# Side-chain edits to a minibinder against a probable nicotinate-nucleotide adenylyltransferase

A lone histidine, carried on a strand, stood out in a site otherwise rich in arginine. The site belonged to the target, a probable nicotinate-nucleotide adenylyltransferase from Rhodospirillales, against which variants of an 80-residue minibinder were ranked. None of these binders was made or assayed, and both their structures and their effects on binding were computed.

Target sequence: MLAPSPWGDNRAVRIGLLGGSFNPAHAGHRHVAEIALKRLRLDQVWLLVSPQNPLKPVAGMAPQAQRLDWTNRILAGHPRLIGTGLEARLGTTYSAHTLVKLRQRFPKARFVWLMGADNLAQMTRWRQWKRIFALVPIAILARSPYSRKALAAPAARFMAAYRQKATGARGLAAHQPPAWVFLHTRLHPASATALRAAHLKE

Starting binder sequence: NIDPKIKKETLKMARKSATMTLDDVRKEFRRLVKEHPQYDAEEIYEMMAIVFYKLGDKKLLDYAYEVYLELEEEALEAEE

This is the structural model for those sequences.
Amino acid sequence: MLAPSPWGDNRAVRIGLLGGSFNPAHAGHRHVAEIALKRLRLDQVWLLVSPQNPLKPVAGMAPQAQRLDWTNRILAGHPRLIGTGLEARLGTTYSAHTLVKLRQRFPKARFVWLMGADNLAQMTRWRQWKRIFALVPIAILARSPYSRKALAAPAARFMAAYRQKATGARGLAAHQPPAWVFLHTRLHPASATALRAAHLKE
Amino acid sequence: NIDPKIKKETLKMARKSATMTLDDVRKEFRRLVKEHPQYDAEEIYEMMAIVFYKLGDKKLLDYAYEVYLELEEEALEAEE
């Protein structure tokens, strides 16, 4: 499967977008993407490997090219999961900007933004976060029963009227935004180990 | 907003937590879904989870989560 071109195409496909640093990607990231393919009836999931953030350097952050290589090694053998550095090639600096460009370059594609519960809990800190809800449907992939506290967070409360039931997830990609779903998933052991070792939240 | 009948049944489970197994929770959860057709499994799970979370009952919360995942997998397979 070829990496998506920054110049776009006209495919009529359903694509999940999973952003992250992937430093490194691990089996838990692949597991989440596979769940999204099935639950949302997606044709592909693009793992958007973040560019280096010059305003927030992080010790131990590998160069993007290396993180992309690691990502595609974890995804090897899966025809519908694609690691890409597309954001750097589009010249976009925040998620809403990326989504505007993606809709312009892939006008027949139906995108779903994929994120974890921690991302939802912090989402009001993202530049133009309300616009993200307006541009694409959003799927939250929660990996523990304790992730439910994200539903009390400001973004979830503000957008509560647009929440769809989990049984509606298969139609989410075709739904007019705003629309979002909160999906409960199993915790992959590699994700638990990574969280303990790195003292990071999902 | 928890339905009082669901909350009452969930609190009964919590009072027996020391002896409740995953199979016990599976039985009770599936009974609640059957007996309350106005709610789907996700709604029943969310109400139970609120109660177990507030009580700090990690065991029953984890068990309820597992049963909900089972019910969801069954529903997805039935659609295929």
């Amino acid at each position: 499967m070829l990496a998506p071109s920054p110049w776009g195409d006209n495919r009529a496909v359903r694509i999940g977008l999973l952003g992250g640093s992937f430093n490194p990607a691990h089996a838990g990231h692949r597991h989440v993407a596979e769940i999204a393919l099935k639950r949302l009836r997606l044709d592909q999931v693009w793992l958007l490997v973040s560019p280096q953030n010059p305003l927030k350097p992080v010790a131990g952050m590998a160069p993007q090219a290396q993180r992309l290589d690691w990502t595609n090694r974890i995804l090897a053998g899966h025809p519908r999961l694609i690691g890409t550095g597309l954001e750097a090639r589009l010249g976009t600096t925040y998620s809403a900007h990326t989504l505007v460009k993606l809709r312009q370059r892939f006008p027949k594609a139906r995108f779903v933004w994929l994120m974890g519960a921690d991302n939802l809990a912090q989402m009001t800190r993202w530049r133009q976060w309300k616009r993200i809800f307006a541009l694409v449907p959003i799927a939250i992939l929660a990996r523990s029963p304790y992730s439910r506290k994200a539903l009390a967070a400001p973004a979830a409360r503000f957008m509560a009227a647009y929440r769809q039931k989990a049984t509606g997830a298969r139609g989410l990609a075709a739904h007019q935004p705003p629309a979002w779903v909160f999906l409960h998933t199993r915790l992959h052991p590699a994700s638990a180990t990574a969280l303990r070792a790195a003292h990071l939240k999902e | 907003n928890i339905d009082p009948k669901i909350k009452k049944e969930t609190l009964k489970m919590a009072r027996k937590s020391a002896t409740m197994t995953l199979d016990d929770v599976r039985k009770e959860f599936r009974r609640l879904v059957k007996e309350h057709p106005q709610y789907d499994a996700e709604e029943i799970y969310e109400m139970m989870a609120i109660v177990f979370y507030k009580l700090g009952d990690k065991k029953l919360l984890d068990y309820a989560y597992e049963v909900y995942l089972e019910l969801e997998e069954e529903a997805l397979e039935a659609e295929e």

Each trial edited the running best, initially the starting binder, and was compared with it.

## Trial 1: E43D

Binder E43, in helix 3, had no assignable contacts because the starting design could not be placed reliably on the target. Shortening it to aspartate was predicted to boost binding greatly, and the edit was kept. D43 formed a salt bridge with target K165. The shorter, less flexible side chain may have held its charge in a better position for that lysine.

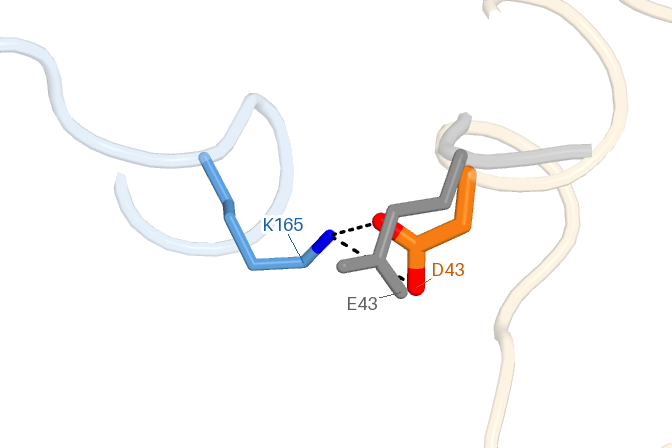
E43D beside target K165, with the old side chain in gray, the new one in orange and the target in blue. In every panel, a dashed line is a polar contact in that particular model; the description keeps to bonds found in a majority of the models.

## Trial 2: K58N

Binder K58, in helix 4, lay against target Y146. Asparagine here was expected to help, and it joined the running best. N58 still touched Y146 and added a backbone hydrogen bond to it. Removing a positive charge near a basic surface may also have contributed.

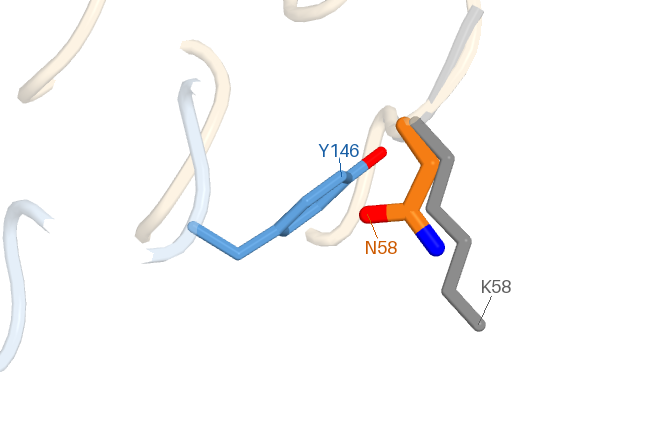
K58N beside target Y146.

## Trial 3: D62E and Y65K

In binder helix 4, D62 touched and hydrogen-bonded to target Y146, while Y65 rested on target S144, P145 and H184 and bonded to the backbone of A142 and T185. Replacing them with glutamate and lysine was predicted to diminish binding sharply, and neither edit was kept. E62 traded target Y146 for P145. K65 retained P145 and made backbone hydrogen bonds but no longer lay against S144 or H184, and binder L69 lost target T185. Either edit could have been responsible.

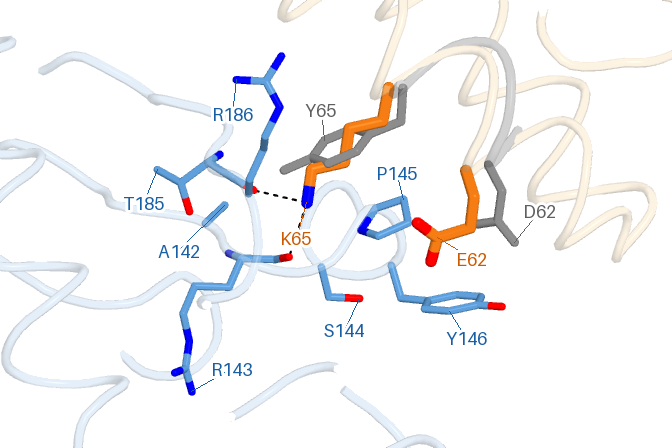
D62E and Y65K among target A142 to Y146, T185 and R186.

## Trial 4: Y53E

Binder Y53, in helix 3, leaned on target R148. The change to glutamate was predicted to boost binding and was carried forward. E53 formed a salt bridge with R148, and binder Y45 also settled against that arginine. The likely advantage was that R148 now had both a countercharge and an aromatic neighbor.

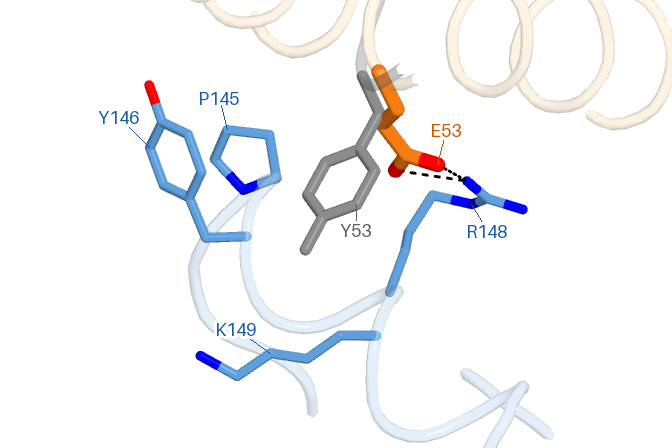
Y53E with target P145, Y146, R148 and K149.

## Trial 5: Y68S

The ring of binder Y68, in helix 4, met the site's histidine, target H184. Serine in its place was expected to hurt badly and was discarded. S68 made no lasting contact, presumably being too short to reach. Binder E42 also lost its salt bridge to target K165, and binder L76 left target R39. New contacts by binder E53 and Y65 did not compensate.

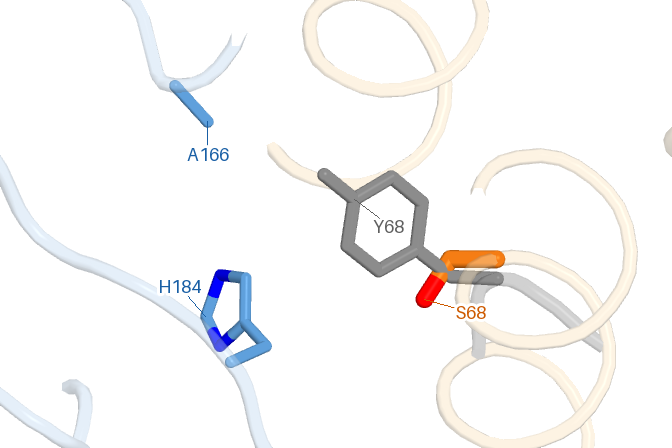
Y68S with target A166 and H184.

## Trial 6: Y45N

From helix 3, binder Y45 touched both target R148 and H184. Asparagine was predicted to diminish binding greatly, so tyrosine stayed. N45 only grazed H184 and lost R148, suggesting that a small amide could not span two residues as the ring had.

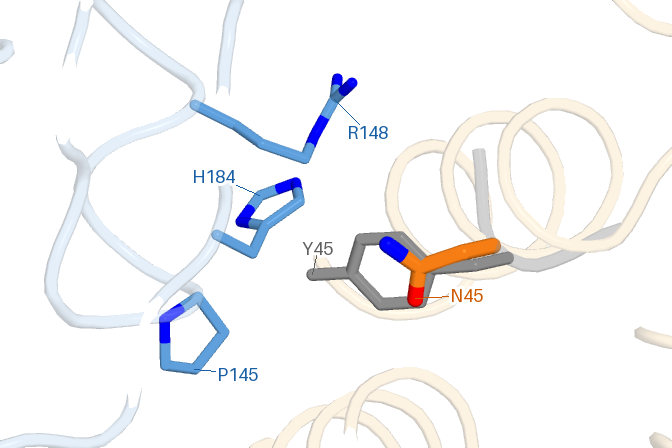
Y45N with target P145, R148 and H184.

## Trial 7: E46D and A49E

In binder helix 3, E46 formed a salt bridge with target R163, and A49 sat against target R148. Together, E46D and A49E were expected to hurt severely and were dropped. D46 lost the bridge and merely brushed target H184. E49 still touched R148, but binder Y45 and E53 lost their interactions with it, and binder E42 lost its bridge to target K165. Short reach at 46 and crowding at 49 were both plausible causes.

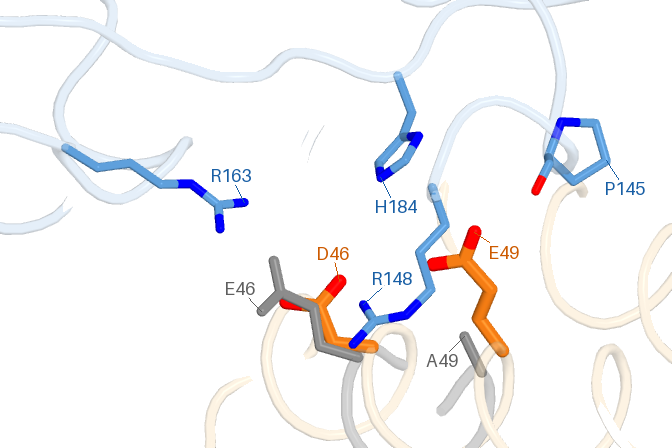
E46D and A49E with target P145, R148, R163 and H184.

## Trial 8: L76W

Binder L76, late in helix 4, rested against target R39. Tryptophan was predicted to diminish binding, and leucine was retained. W76 reached target K38 and R170 as well as R39, and binder Y65 gained a hydrogen bond to the backbone of target A142. These added contacts did not explain the decline.

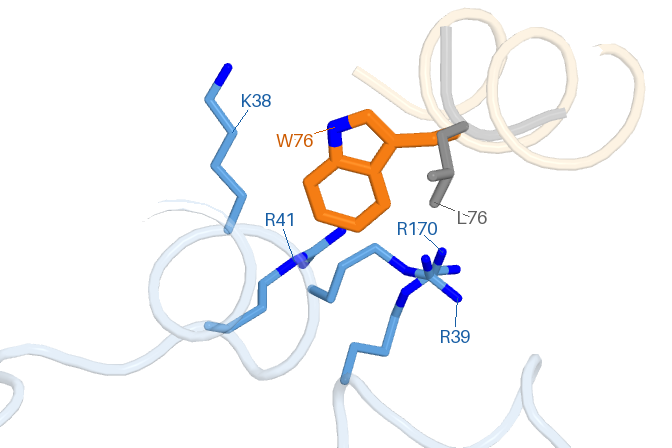
L76W with target K38, R39, R41 and R170.

## Trial 9: D43L and E66K

Binder D43 in helix 3 and E66 in helix 4 formed salt bridges with target K165 and R186, respectively. Substituting leucine and lysine was expected to hurt greatly, and the running best stood. The variant could no longer be positioned with confidence. Removing one negative charge and reversing another probably spoiled the match to this basic site, although the two effects were not separated.

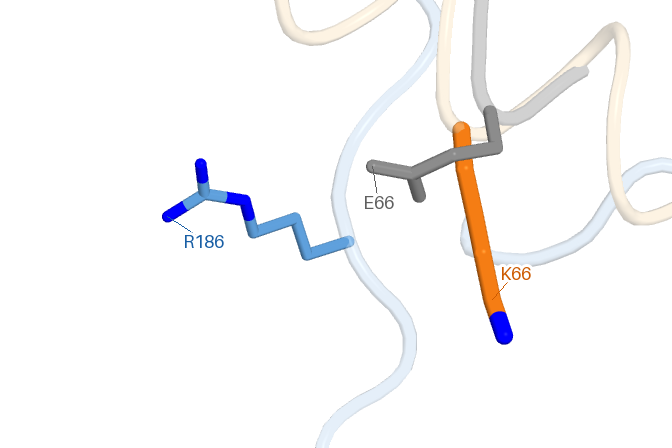
E66K beside target R186.

## Trial 10: E53Q and L76V

Binder E53 paired with the charge of target R148, while binder L76 touched target R39. Glutamine and valine at these positions were predicted to diminish binding steeply and were set aside. Q53 offered R148 only a hydrogen bond, V76 scarcely reached target K38 and R39, and binder E42 lost its bridge to target K165. The missing charge, the shorter side chain or both may have mattered.

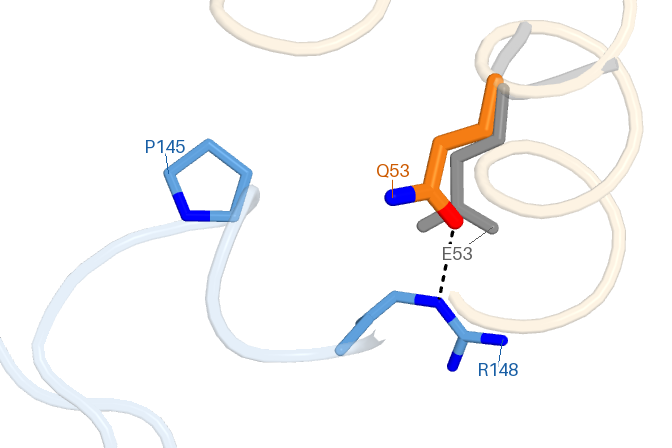
E53Q with target P145 and R148.

## Trial 11: E72F

Binder E72, in helix 4, lay along target R39 and formed a salt bridge with it. Phenylalanine was expected to hurt badly and was not adopted. F72 touched target R39, A166 and T167, but the bridge was gone, as was that between binder E42 and target K165. Broader packing apparently could not replace charge pairing.

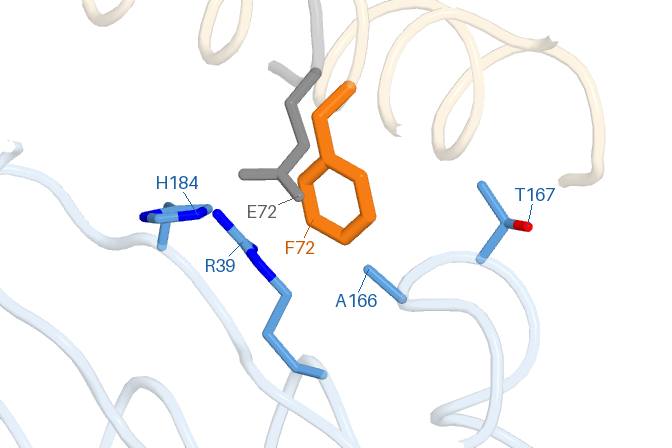
E72F with target R39, A166, T167 and H184.

## Trial 12: E66D

Binder E66, the salt-bridge partner of target R186, was shortened to aspartate. This was predicted to diminish binding, so glutamate remained. D66 carried the same charge yet hardly touched R186, which suggested that the bridge needed glutamate's extra methylene group.

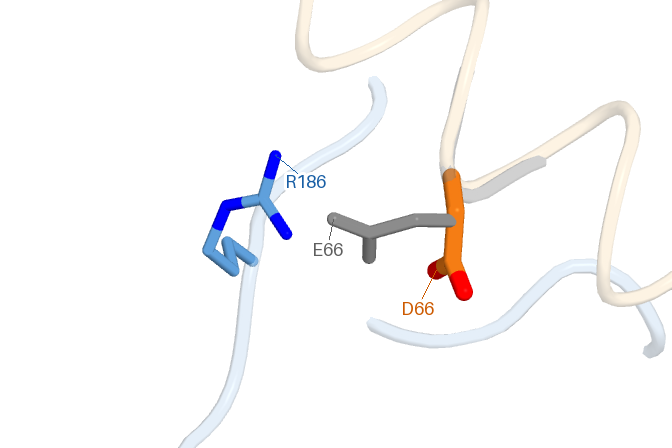
E66D beside target R186.

## Trial 13: L61P

Binder L61, in helix 4, covered target P145 and Y146. Proline was expected to hurt and was left out. P61 made only glancing contact with both, while binder N58 and Y65 rearranged their contacts. Proline has less reach than leucine and lacks the amide hydrogen that stabilizes a helix, and either feature may have been costly.

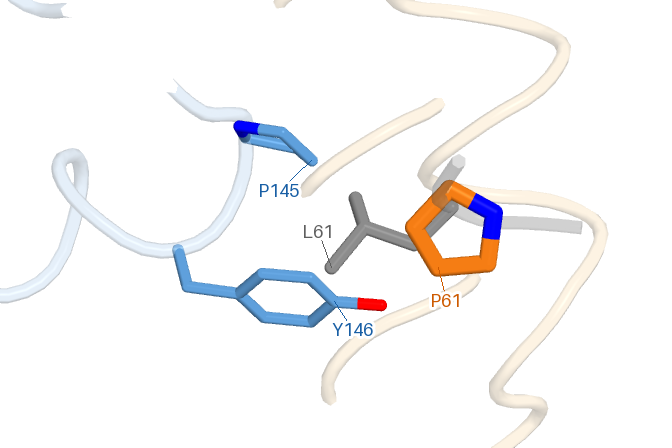
L61P with target P145 and Y146.

## Trial 14: D62W

Binder D62 was hydrogen-bonded to target Y146. With tryptophan there, binding was predicted to diminish, and aspartate was kept. W62 preserved a hydrogen bond to Y146 and spread over target S144, P145, Y146, L195 and R196, while binder N58 gained a bond to Y146. The contacts offered no explanation, though losing a negative charge may have counted.

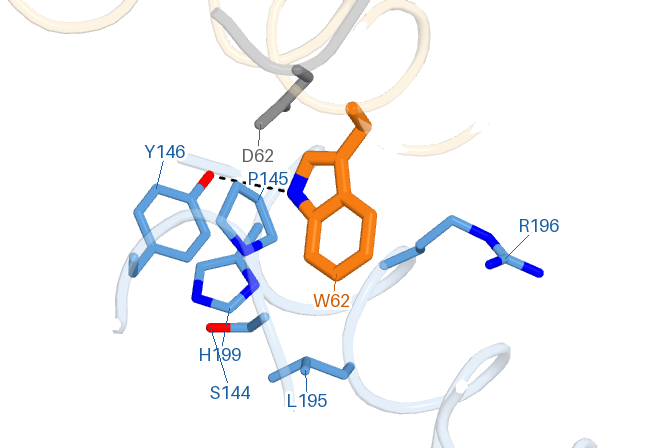
D62W with target S144, P145, Y146, L195, R196 and H199.

## Trial 15: Y65H and E80I

Binder Y65 lay on target S144, P145 and H184 and hydrogen-bonded to the backbone of S144 and T185. Binder E80, in the terminal loop, formed a salt bridge with target K38. Histidine and isoleucine together were predicted to boost binding, and both entered the running best. H65 kept the three packing partners without the hydrogen bonds, and I80 had no persistent contact. A ring at 65 thus seemed to suffice, but the contacts did not account for the gain, and neither edit could be credited alone.

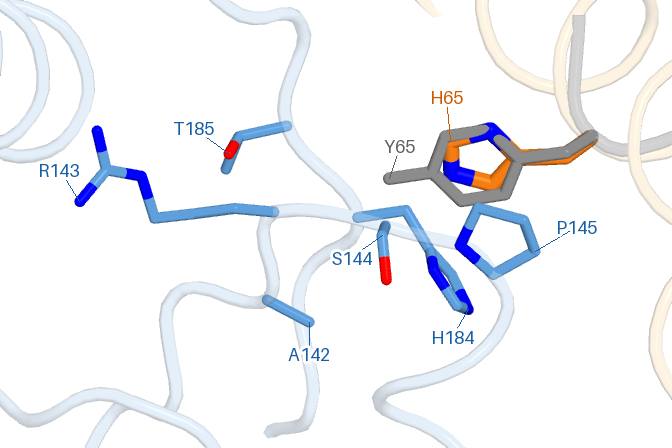
Y65H among target A142 to P145, H184 and T185.

## Trial 16: A49S

The methyl group of binder A49 sat against target R148. Serine was expected to hurt greatly, and alanine stayed. S49 still touched R148, while binder H65 lost target H184 and binder E42 gained packing against target K165. A hydroxyl may have been poorly accommodated in this spot, though the contacts left the size of the effect unexplained.

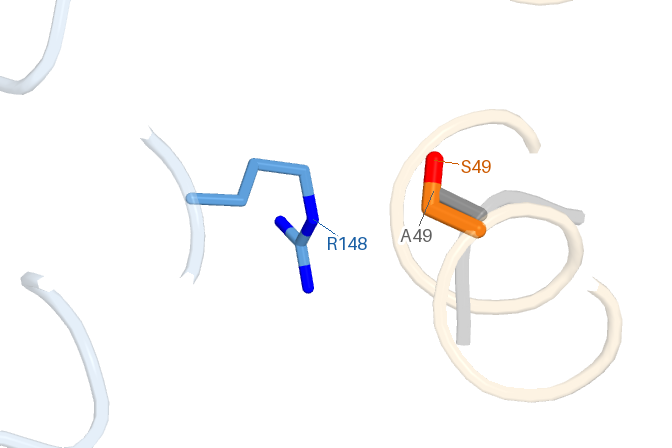
A49S beside target R148.

## Trial 17: E46Y and A49V

Binder E46, bridged to target R163, became tyrosine, and binder A49, against target R148, became valine. The pair was predicted to diminish binding sharply and was discarded. Y46 replaced the salt bridge with hydrogen bonds to target R163 and H184 and lay against R148 and L151. V49 kept R148, but binder Y45 lost it, and binder H65 lost target S144. Lost charge or added bulk around R148 could have been the cause.

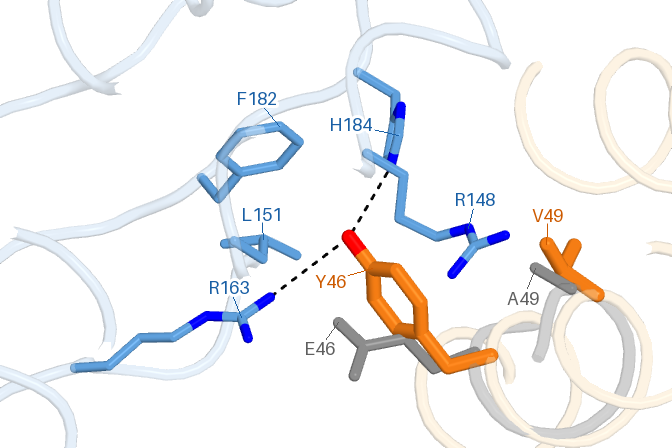
E46Y and A49V with target R148, L151, R163, F182 and H184.

## Trial 18: L69A

Binder L69, in helix 4, fitted against target H184, T185 and R186. Trimming it to alanine was expected to hurt severely, and leucine was retained. A69 reached only R186, and contacts shifted at binder E42, H65 and L76. A methyl group probably left unfilled the space that leucine had occupied.

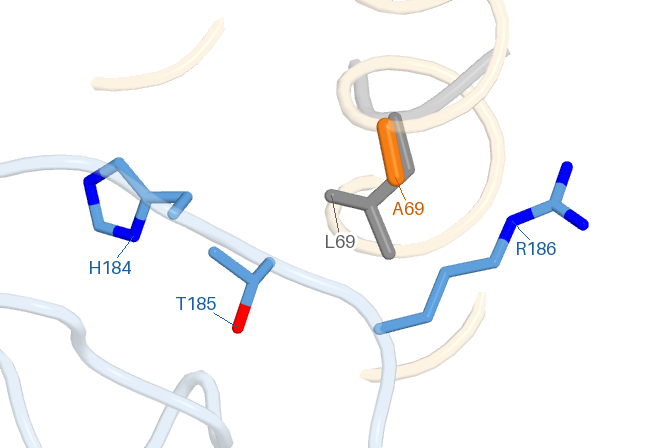
L69A with target H184, T185 and R186.

## The design carrying E43D, Y53E, K58N, Y65H and E80I

The best design overall came from trial 15. Its five accumulated edits were predicted to boost binding greatly over the start, and its interface was modelled with confidence.

Final binder sequence: NIDPKIKKETLKMARKSATMTLDDVRKEFRRLVKEHPQYDAEDIYEMMAIVFEKLGDNKLLDYAHEVYLELEEEALEAEI

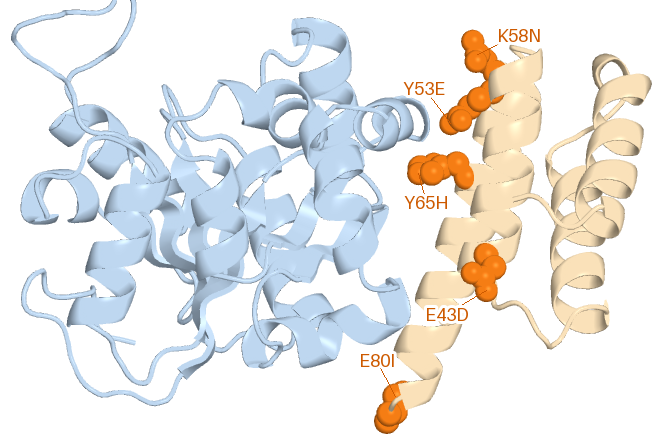
The whole final complex, with the target in pale blue, the binder in pale orange and the side chains that differ from the start as orange spheres.

The predictions favored an acidic face on binder helices 3 and 4 and the loop leading into helix 3. Binder D40 and D43 paired with target K165, E46 with target R163, E53 with target R148, E66 and E73 with target R186, E72 with target R39, and E79 with target R41 and R170. Length mattered as well as charge, with aspartate preferred at 43 and glutamate at 66.

Among these charges, the predictions favored rings and leucines. Binder Y45, H65, Y68 and L69 gathered around target H184, while binder N58, L61 and D62 met the patch formed by target P145 and Y146. At binder position 49, against target R148, no variant improved on alanine.

The edits to avoid, by these predictions, were those that shrank the side chains at binder positions 45, 68 and 69, put proline at 61, or removed the acids facing the center of the site. Tryptophan at 62 or 76 and phenylalanine at 72 were also disfavored: each touched more of the target, yet each was predicted to diminish binding.